Antibody variants against a MoaD/ThiS family protein from Nitrospirota

Target sequence: MVTVLVFGLTLRDAVGETEFELEVPEPTTVRKLVEANQDRMGPLLQFLLNREMMIAVNKKVSGEDTVVKDGDIVKFSHQSRTSYDGTRDIPI

Starting Fv, with heavy (HC) and light (LC) chains each numbered sequentially: VH: EVQLVESGGDLVKPGGSLKLSCAASRFPFLIFVMSWVRQTPDKRLEWVATIWGFDNKKYYPDSVKGRFTISRDNAKNTLYLQMSSLRSEDTAMYYCARSNGTKLSYWGQGTSVTVSS VL: DVVMTQTPLSLPVSLGDQASISCRSSQSLVDSNGNTDLHWYLQKPGQSPKVLMYKVSKRASGVSDRFSGSGSGTDFTLKISRVEAEDLGVYFCSQYLDKRFTFGAGTKLELK

Predicted starting complex, target first:
Amino acid sequence: MVTVLVFGLTLRDAVGETEFELEVPEPTTVRKLVEANQDRMGPLLQFLLNREMMIAVNKKVSGEDTVVKDGDIVKFSHQSRTSYDGTRDIPI
Amino acid sequence: EVQLVESGGDLVKPGGSLKLSCAASRFPFLIFVMSWVRQTPDKRLEWVATIWGFDNKKYYPDSVKGRFTISRDNAKNTLYLQMSSLRSEDTAMYYCARSNGTKLSYWGQGTSVTVSS
Amino acid sequence: DVVMTQTPLSLPVSLGDQASISCRSSQSLVDSNGNTDLHWYLQKPGQSPKVLMYKVSKRASGVSDRFSGSGSGTDFTLKISRVEAEDLGVYFCSQYLDKRFTFGAGTKLELK
């Protein structure tokens, strides 16, 4: 299971959920995880493509190509495109 | 606020074809999963089709697979249902719905389809 | 397909009564991820359905705390602690498994 956490009113309103689990039988990427589960979090793809979303995997700042495997925690937060640097660690 | 307006319902003969439309407004249409759900004369609800926003994956129940095609035009904010080989059991009110997660959170007013000789 | 069975199909009440609606599925609604996507919809007279409850026990935005949902696996219940006129209509349970939806036949909540 991968735990998905959705933070912030903008993302939560679009997704309709704040937390859920997804089965991940093989290691994948954050982007592929979202693409495979559009019924739960499809709206996140637009925020991802627009660089309006900060991603953390196991409390470490991550990107769309970060590997996600069974037991990981993936956190999505809304962030302005001009203020997002997807290569930095963000304290949580 | 989310607005969904269905159109294109009509009286058609068995074996006929019909294309339904759903005009969507006041939300970013591209990012949402959209569905068609019908309500038959006995008031039962039956899911008919779903289309994903980005890769346009499509899902159907066996009762309509091969006869109905869901599609979307994201430039026009419009959802479609192309129906062919219509049968009397396809008679229903057809609703357009937007998902938030796995729940159908917003429904239009519906468009009526009658399949009769 | 997952079959959803609602009981009763008609529920006559007086205003102020408690009401209880049962929904039973032909198989467990717990998916491989541990989610239970059992939802409730209310269709008021002359209106389209609106989501009332989701994931068994969570109320949709703006829904009174007089509504509560419970259950697990195959057996689910919607309760109204005190029926008001605005609650009248048809209640549908639904499930989502394997990208597919099915609905119960509905329970009509109506005045005696």

Every structure and binding outcome here was computed, and nothing was tested by experiment.

1. The first variant carried LC N35R in CDR-L1. In the starting design, which served as the template, LC Asn35 hydrogen-bonded to the backbone of target Glu21 and lay against target Arg40. The prediction flagged a possible loss of affinity, and the template was retained. The variant could not be placed reliably on the target. A long, positive side chain beside Arg40 probably brought both crowding and repulsion.

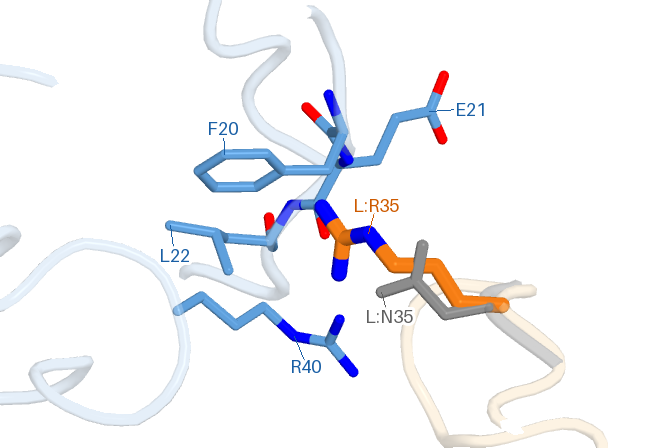
LC N35R overlaid on the template's pose near target Glu21 and Arg40, with the old side chain gray, the new one orange and target residues blue. These views use one predicted model apiece and draw its polar contacts as dashes; the discussion ignores those that don't recur across predictions.

2. HC G53M put a long, hydrophobic side chain into CDR-H2, where the glycine had only grazed target Gln38. Predicted binding worsened greatly, and the replacement was dropped. No dependable complex emerged. The position lay between HC Trp52 and Phe54, both in contact with the target, so there may have been too little room for methionine.

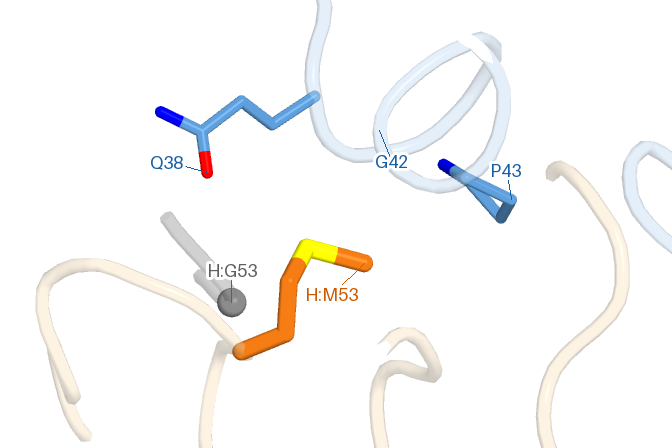
HC G53M with target Gln38, Gly42 and Pro43.

3. HC G53D tried a shorter, acidic side chain at the same glycine beside target Gln38. Relative to the template, computed affinity was far lower, and glycine stayed. The binding mode was again uncertain. Since a hydrophobic and a charged residue had fared alike, limited space or a constraint on the loop backbone was a likelier explanation than charge alone.

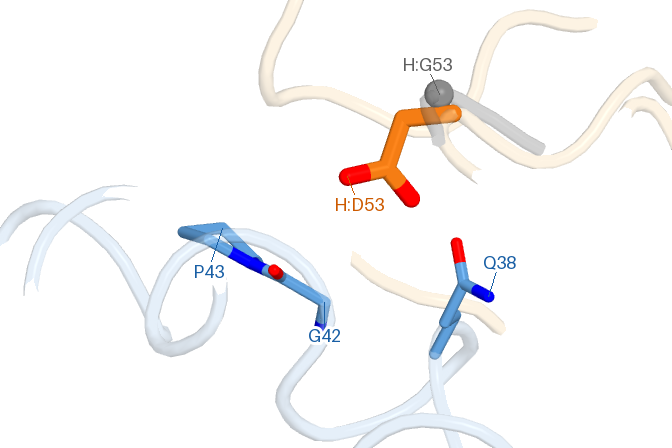
HC G53D overlaid on the template's pose near target Gln38, Gly42 and Pro43.

4. This variant combined HC F54P in CDR-H2 with HC G101T in CDR-H3. HC Phe54 had made a backbone hydrogen bond to target Gln38 and rested against Gln38, Leu45 and Gln46, while HC Gly101 had bonded backbone to backbone with target Val15. With both replacements, engagement was expected to be severely impaired, and neither was kept. No trustworthy pose was found. Proline lacks a backbone NH and threonine branches close to the main chain, so either could have disturbed these bonds, but their effects could not be separated.

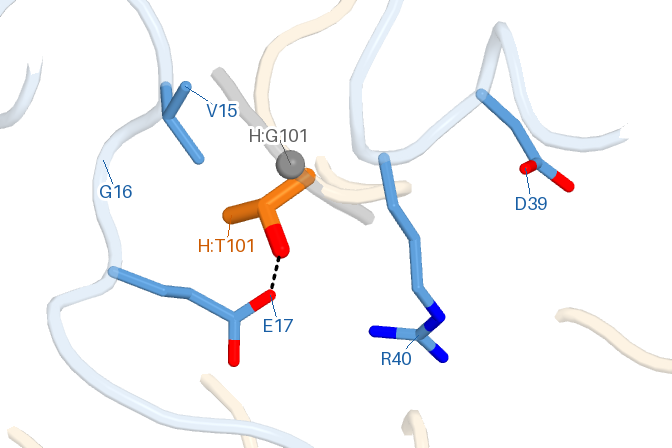
HC G101T with target Val15, Gly16, Glu17, Asp39 and Arg40.

5. LC K99R exchanged one basic residue for another in CDR-L3, where the lysine formed a salt bridge with target Asp39. The prediction indicated little effect on affinity, so the template stood. Arginine preserved the bridge and added a hydrogen bond to the backbone of target Ala36. The positive charge seemed to be what counted, and either residue supplied it.

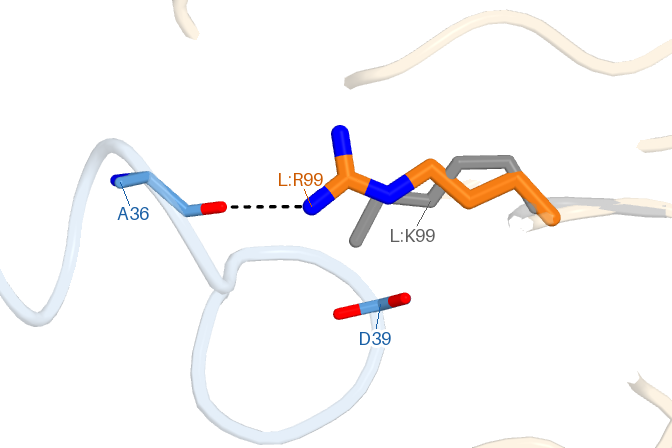
LC K99R with target Ala36 and Asp39.

6. HC F32M replaced a CDR-H1 ring that leaned on target Pro43. Modelled binding held, and the replacement was not adopted. Methionine still touched Pro43. Elsewhere, HC Ile31 reached target Leu45, while LC Asn35 lost its bond to the backbone of target Glu21. A flexible hydrophobic side chain could apparently cover the proline about as well as phenylalanine.

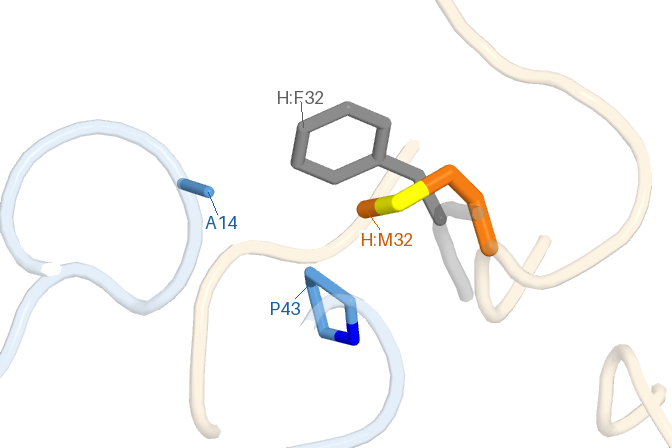
HC F32M with target Ala14 and Pro43.

7. LC N33L and LC N35D were made together in CDR-L1. LC Asn33 had contacted target Met1, Glu21, Leu22 and Glu23 and hydrogen-bonded to the Glu23 backbone; LC Asn35 had bonded to the Glu21 backbone and touched target Arg40. Predicted affinity fell far below that of the template, which was retained. The complex could not be modelled with confidence. Neither leucine nor aspartate can donate a side-chain hydrogen bond as asparagine does, and aspartate added negative charge near several target glutamates. Either replacement, or both, could have been responsible.

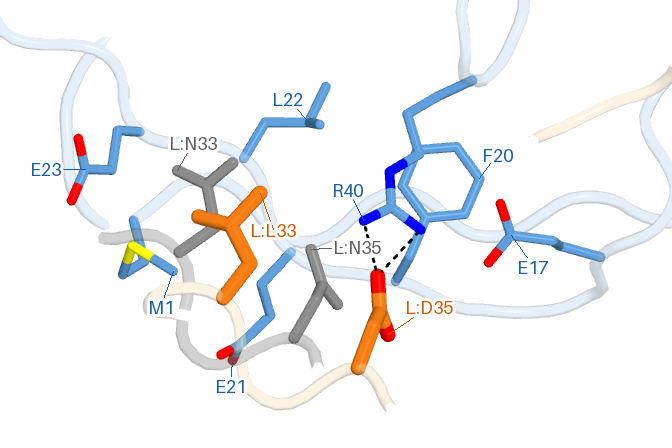
LC N33L and N35D with target Met1, Glu17, the Phe20 to Glu23 stretch and Arg40.

8. LC Y54D altered a framework tyrosine that made only slight contact with target Gly16 and Glu17. Engagement was expected to be impaired, and tyrosine stayed. The variant had no well-defined position on the target. Aspartate may have repelled Glu17, or removing the ring may have deprived neighboring loops of support.

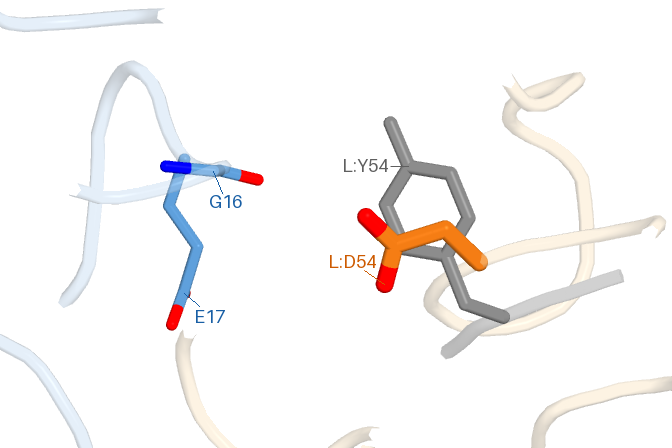
LC Y54D with target Gly16 and Glu17.

9. HC D55G removed the CDR-H2 side chain that hydrogen-bonded to target Gln38. Affinity was predicted to be essentially unchanged, and the template was kept. Glycine made no consistent contact with the target, suggesting that the bond had been worth little. This can happen when water readily substitutes for a polar partner.

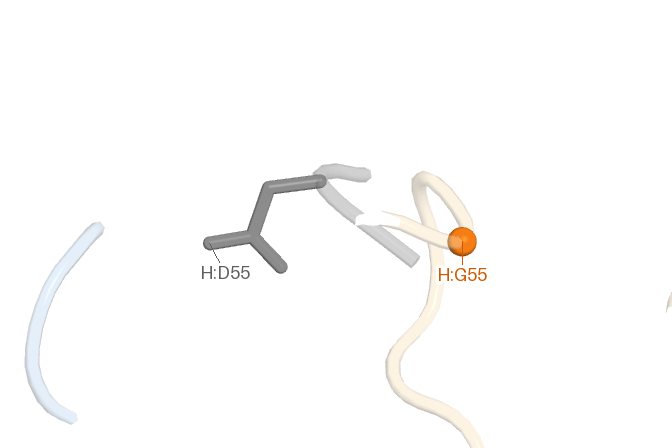
HC D55G, with the old binder overlaid on the new pose and no target residue near enough to draw.

10. HC K103R changed the CDR-H3 lysine that hydrogen-bonded to the backbone of target Gly16. Computed binding held steady, and lysine remained. Arginine made the same bond and also lay against Gly16. Both long, basic side chains can donate to a backbone carbonyl, which probably made them interchangeable here.

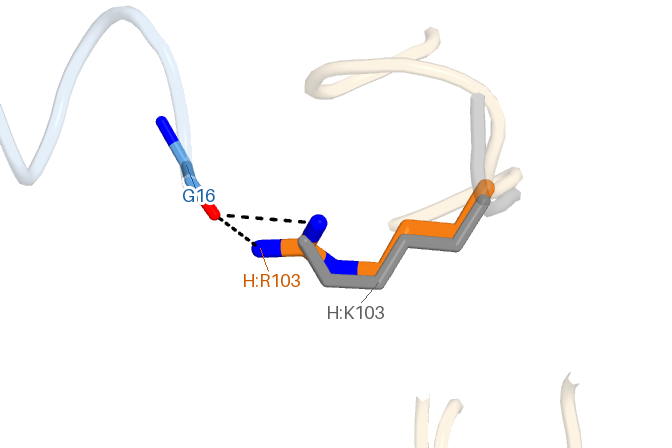
HC K103R with target Gly16.

11. HC G101A added a methyl group to the CDR-H3 glycine whose backbone bonded to that of target Val15. Predicted affinity was higher, and this variant became the template. Alanine kept the Val15 bond and touched target Glu17. Next door, HC Thr102 gained a main-chain hydrogen bond with the backbone of target Asp39, although LC Asn33 no longer rested against target Glu23. The methyl plausibly filled a small gap and steadied the loop in a shape suited to backbone pairing.

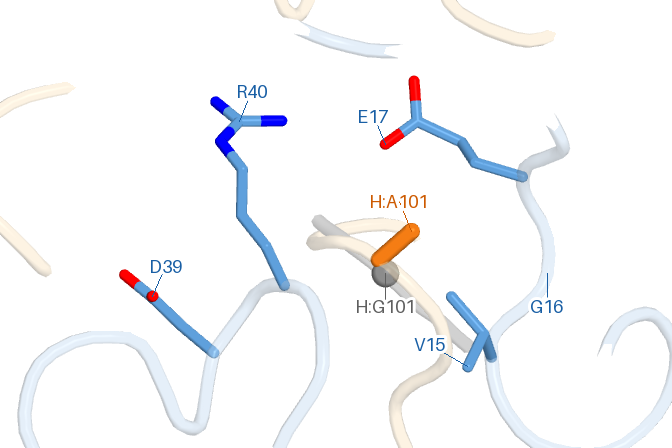
HC G101A with target Val15, Gly16, Glu17, Asp39 and Arg40.

12. This variant paired HC F32Y with HC G53A. In the current template, HC Phe32 lay against target Ala14 and Pro43, and HC Gly53 skimmed target Gln38. Engagement was expected to be enhanced, and both replacements were carried into a new template. Each new residue made the same contacts as its predecessor, so the contacts did not explain the gain, and neither replacement could be credited alone. Position 53 evidently accommodated a methyl group in this setting, consistent with a size limit that methionine and aspartate had exceeded.

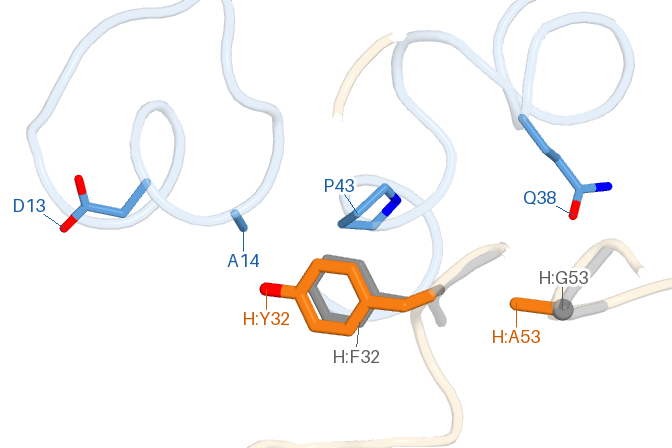
HC F32Y and G53A with target Asp13, Ala14, Gln38 and Pro43.

13. LC Y96V replaced the CDR-L3 tyrosine that both hydrogen-bonded to target Asp39 and pressed against it. The prediction flagged a large possible loss of affinity, and the template was unchanged. No reliable pose remained. Valine has neither the reach of the ring nor its hydroxyl, so it probably left Asp39 without an important partner.

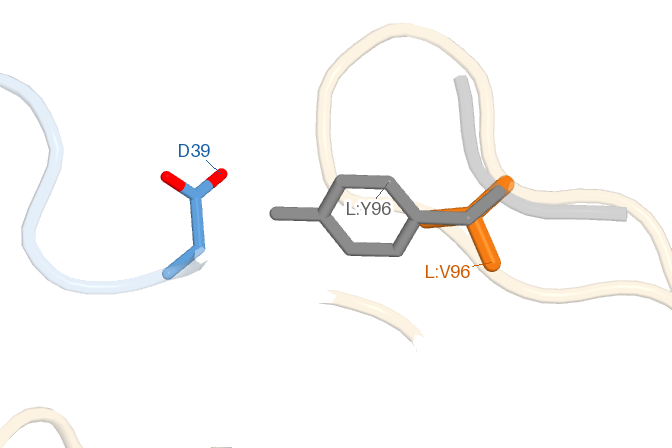
LC Y96V overlaid on the template's pose near target Asp39.

14. HC V33I lengthened by one carbon a CDR-H1 valine that lightly touched target Gln38 and Asp39. Modelled binding worsened, and valine was retained. Isoleucine made fuller contact with both residues, but HC Phe54 lost target Gln46, HC Asp55 lost its bond to Gln38, and HC Thr102 lost target Arg40. The extra bulk may have wedged the surfaces apart, so that closer contact at one position cost contact around it.

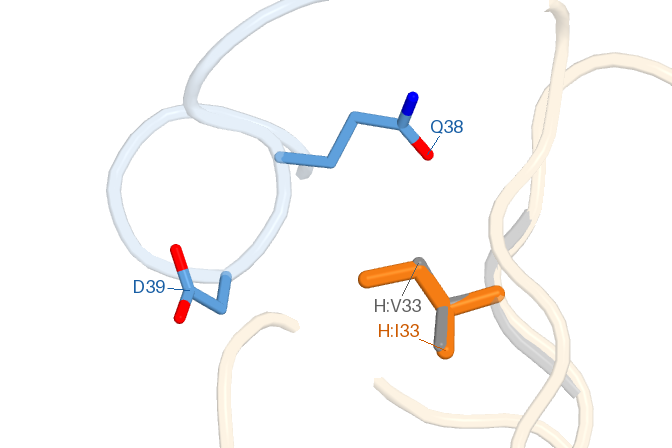
HC V33I near target Gln38 and Asp39, with the old binder overlaid on the new pose.

15. HC N100Q extended a CDR-H3 amide that, in the current template, hydrogen-bonded to the backbone of target Ala14. Computed affinity rose, and the variant became the template. Glutamine bonded to the backbones of both Asp13 and Ala14, and HC Ala101 gained a main-chain bond with the backbone of target Asp39. The added methylene probably let the amide reach the end of this target helix more comfortably while the loop settled against the surface.

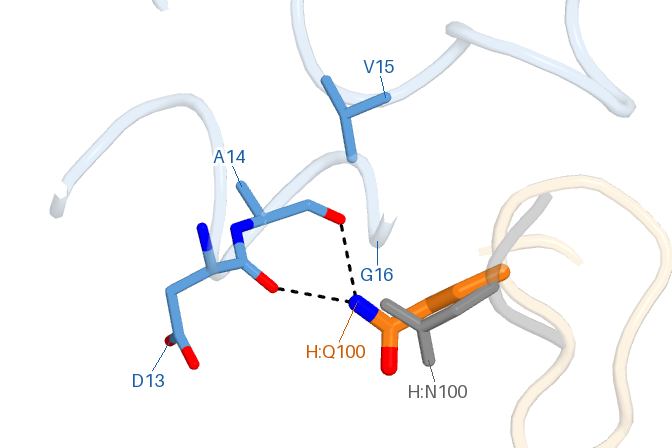
HC N100Q with target Asp13, Ala14, Val15 and Gly16.

16. HC F54G removed the CDR-H2 ring that lay against target Gln38 and Leu45, at a residue whose backbone also bonded to Gln38. Engagement was expected to be preserved, and phenylalanine stayed in the template. Glycine lost the ring's contacts but kept the hydrogen bond. The main chain therefore seemed to matter more than the side chain, which fitted the result for the proline-containing variant 4 without proving its cause.

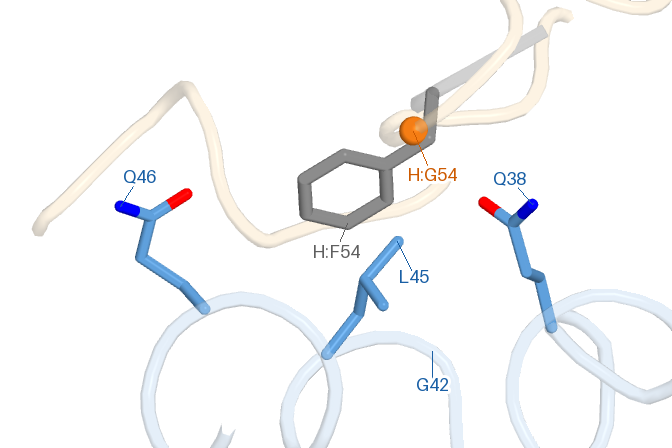
HC F54G with target Gln38, Gly42, Leu45 and Gln46.

17. LC G34A added a methyl group in CDR-L1, where the glycine just brushed target Met1. The prediction showed no clear change in affinity, and the replacement was not adopted. Alanine touched Met1 just as faintly, so the methyl apparently found nothing useful to fill.

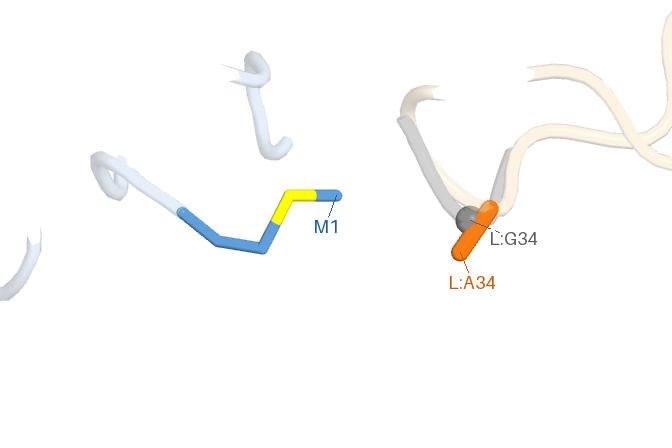
LC G34A with target Met1.

The best design overall was variant 15, which carried HC F32Y, G53A, N100Q and G101A on an unchanged LC. Its interface was modelled with confidence, and its predicted binding was far better than that of the starting design.

Final sequences: VH: EVQLVESGGDLVKPGGSLKLSCAASRFPFLIYVMSWVRQTPDKRLEWVATIWAFDNKKYYPDSVKGRFTISRDNAKNTLYLQMSSLRSEDTAMYYCARSQATKLSYWGQGTSVTVSS VL: DVVMTQTPLSLPVSLGDQASISCRSSQSLVDSNGNTDLHWYLQKPGQSPKVLMYKVSKRASGVSDRFSGSGSGTDFTLKISRVEAEDLGVYFCSQYLDKRFTFGAGTKLELK

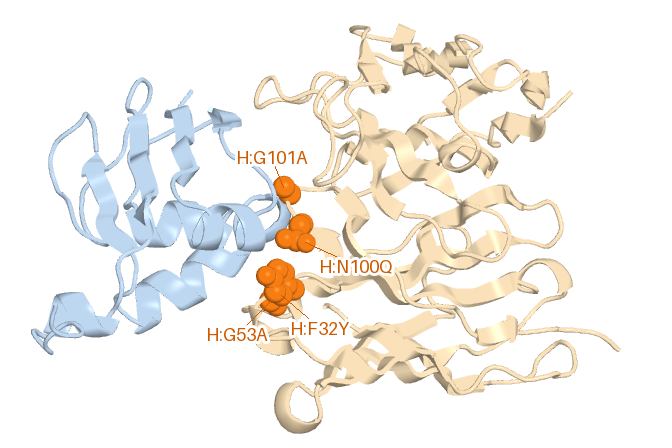
The whole final complex, with the target pale blue, the binder pale orange and the side chains that differ from the start as orange spheres.

The predictions favored a binder organized around target Asp39 and Arg40. Asp39 was best served by a hydroxyl-bearing ring at LC 96 and a positive charge, lysine or arginine, at LC 99, with HC Trp52 alongside. Arg40 paired with LC Asp31 and Asp37, and target Glu17 with LC Lys55, although these residues and Trp52 were never varied. The small, neutral amides of LC Asn33 and Asn35, which lay against target Leu22 and Arg40 respectively, were best left in place.

Exposed target backbone was the other main opportunity. The models favored glutamine at HC 100 to reach Asp13 and Ala14, alanine at HC 101 beside Glu17, and a long, basic hydrogen-bond donor at HC 103 for Gly16, with the main chain of HC 101 and 102 bonding to that of Asp39. Target Pro43 suited an aromatic or hydrophobic residue at HC 32, where tyrosine was favored in combination with alanine at HC 53. Near target Gln38, HC 54 appeared to contribute mainly through its backbone, and the side chains of HC 54 and 55 were each dispensable.

The predictions argued against anything larger than alanine at HC 53, extra bulk at HC 33, arginine at LC 35, aspartate at LC 54 and loss of the tyrosine at LC 96. They also disfavored the pairs HC F54P with G101T and LC N33L with N35D. Overall, they favored modest additions that preserved the charge pairs and strengthened hydrogen bonding to the target's backbone.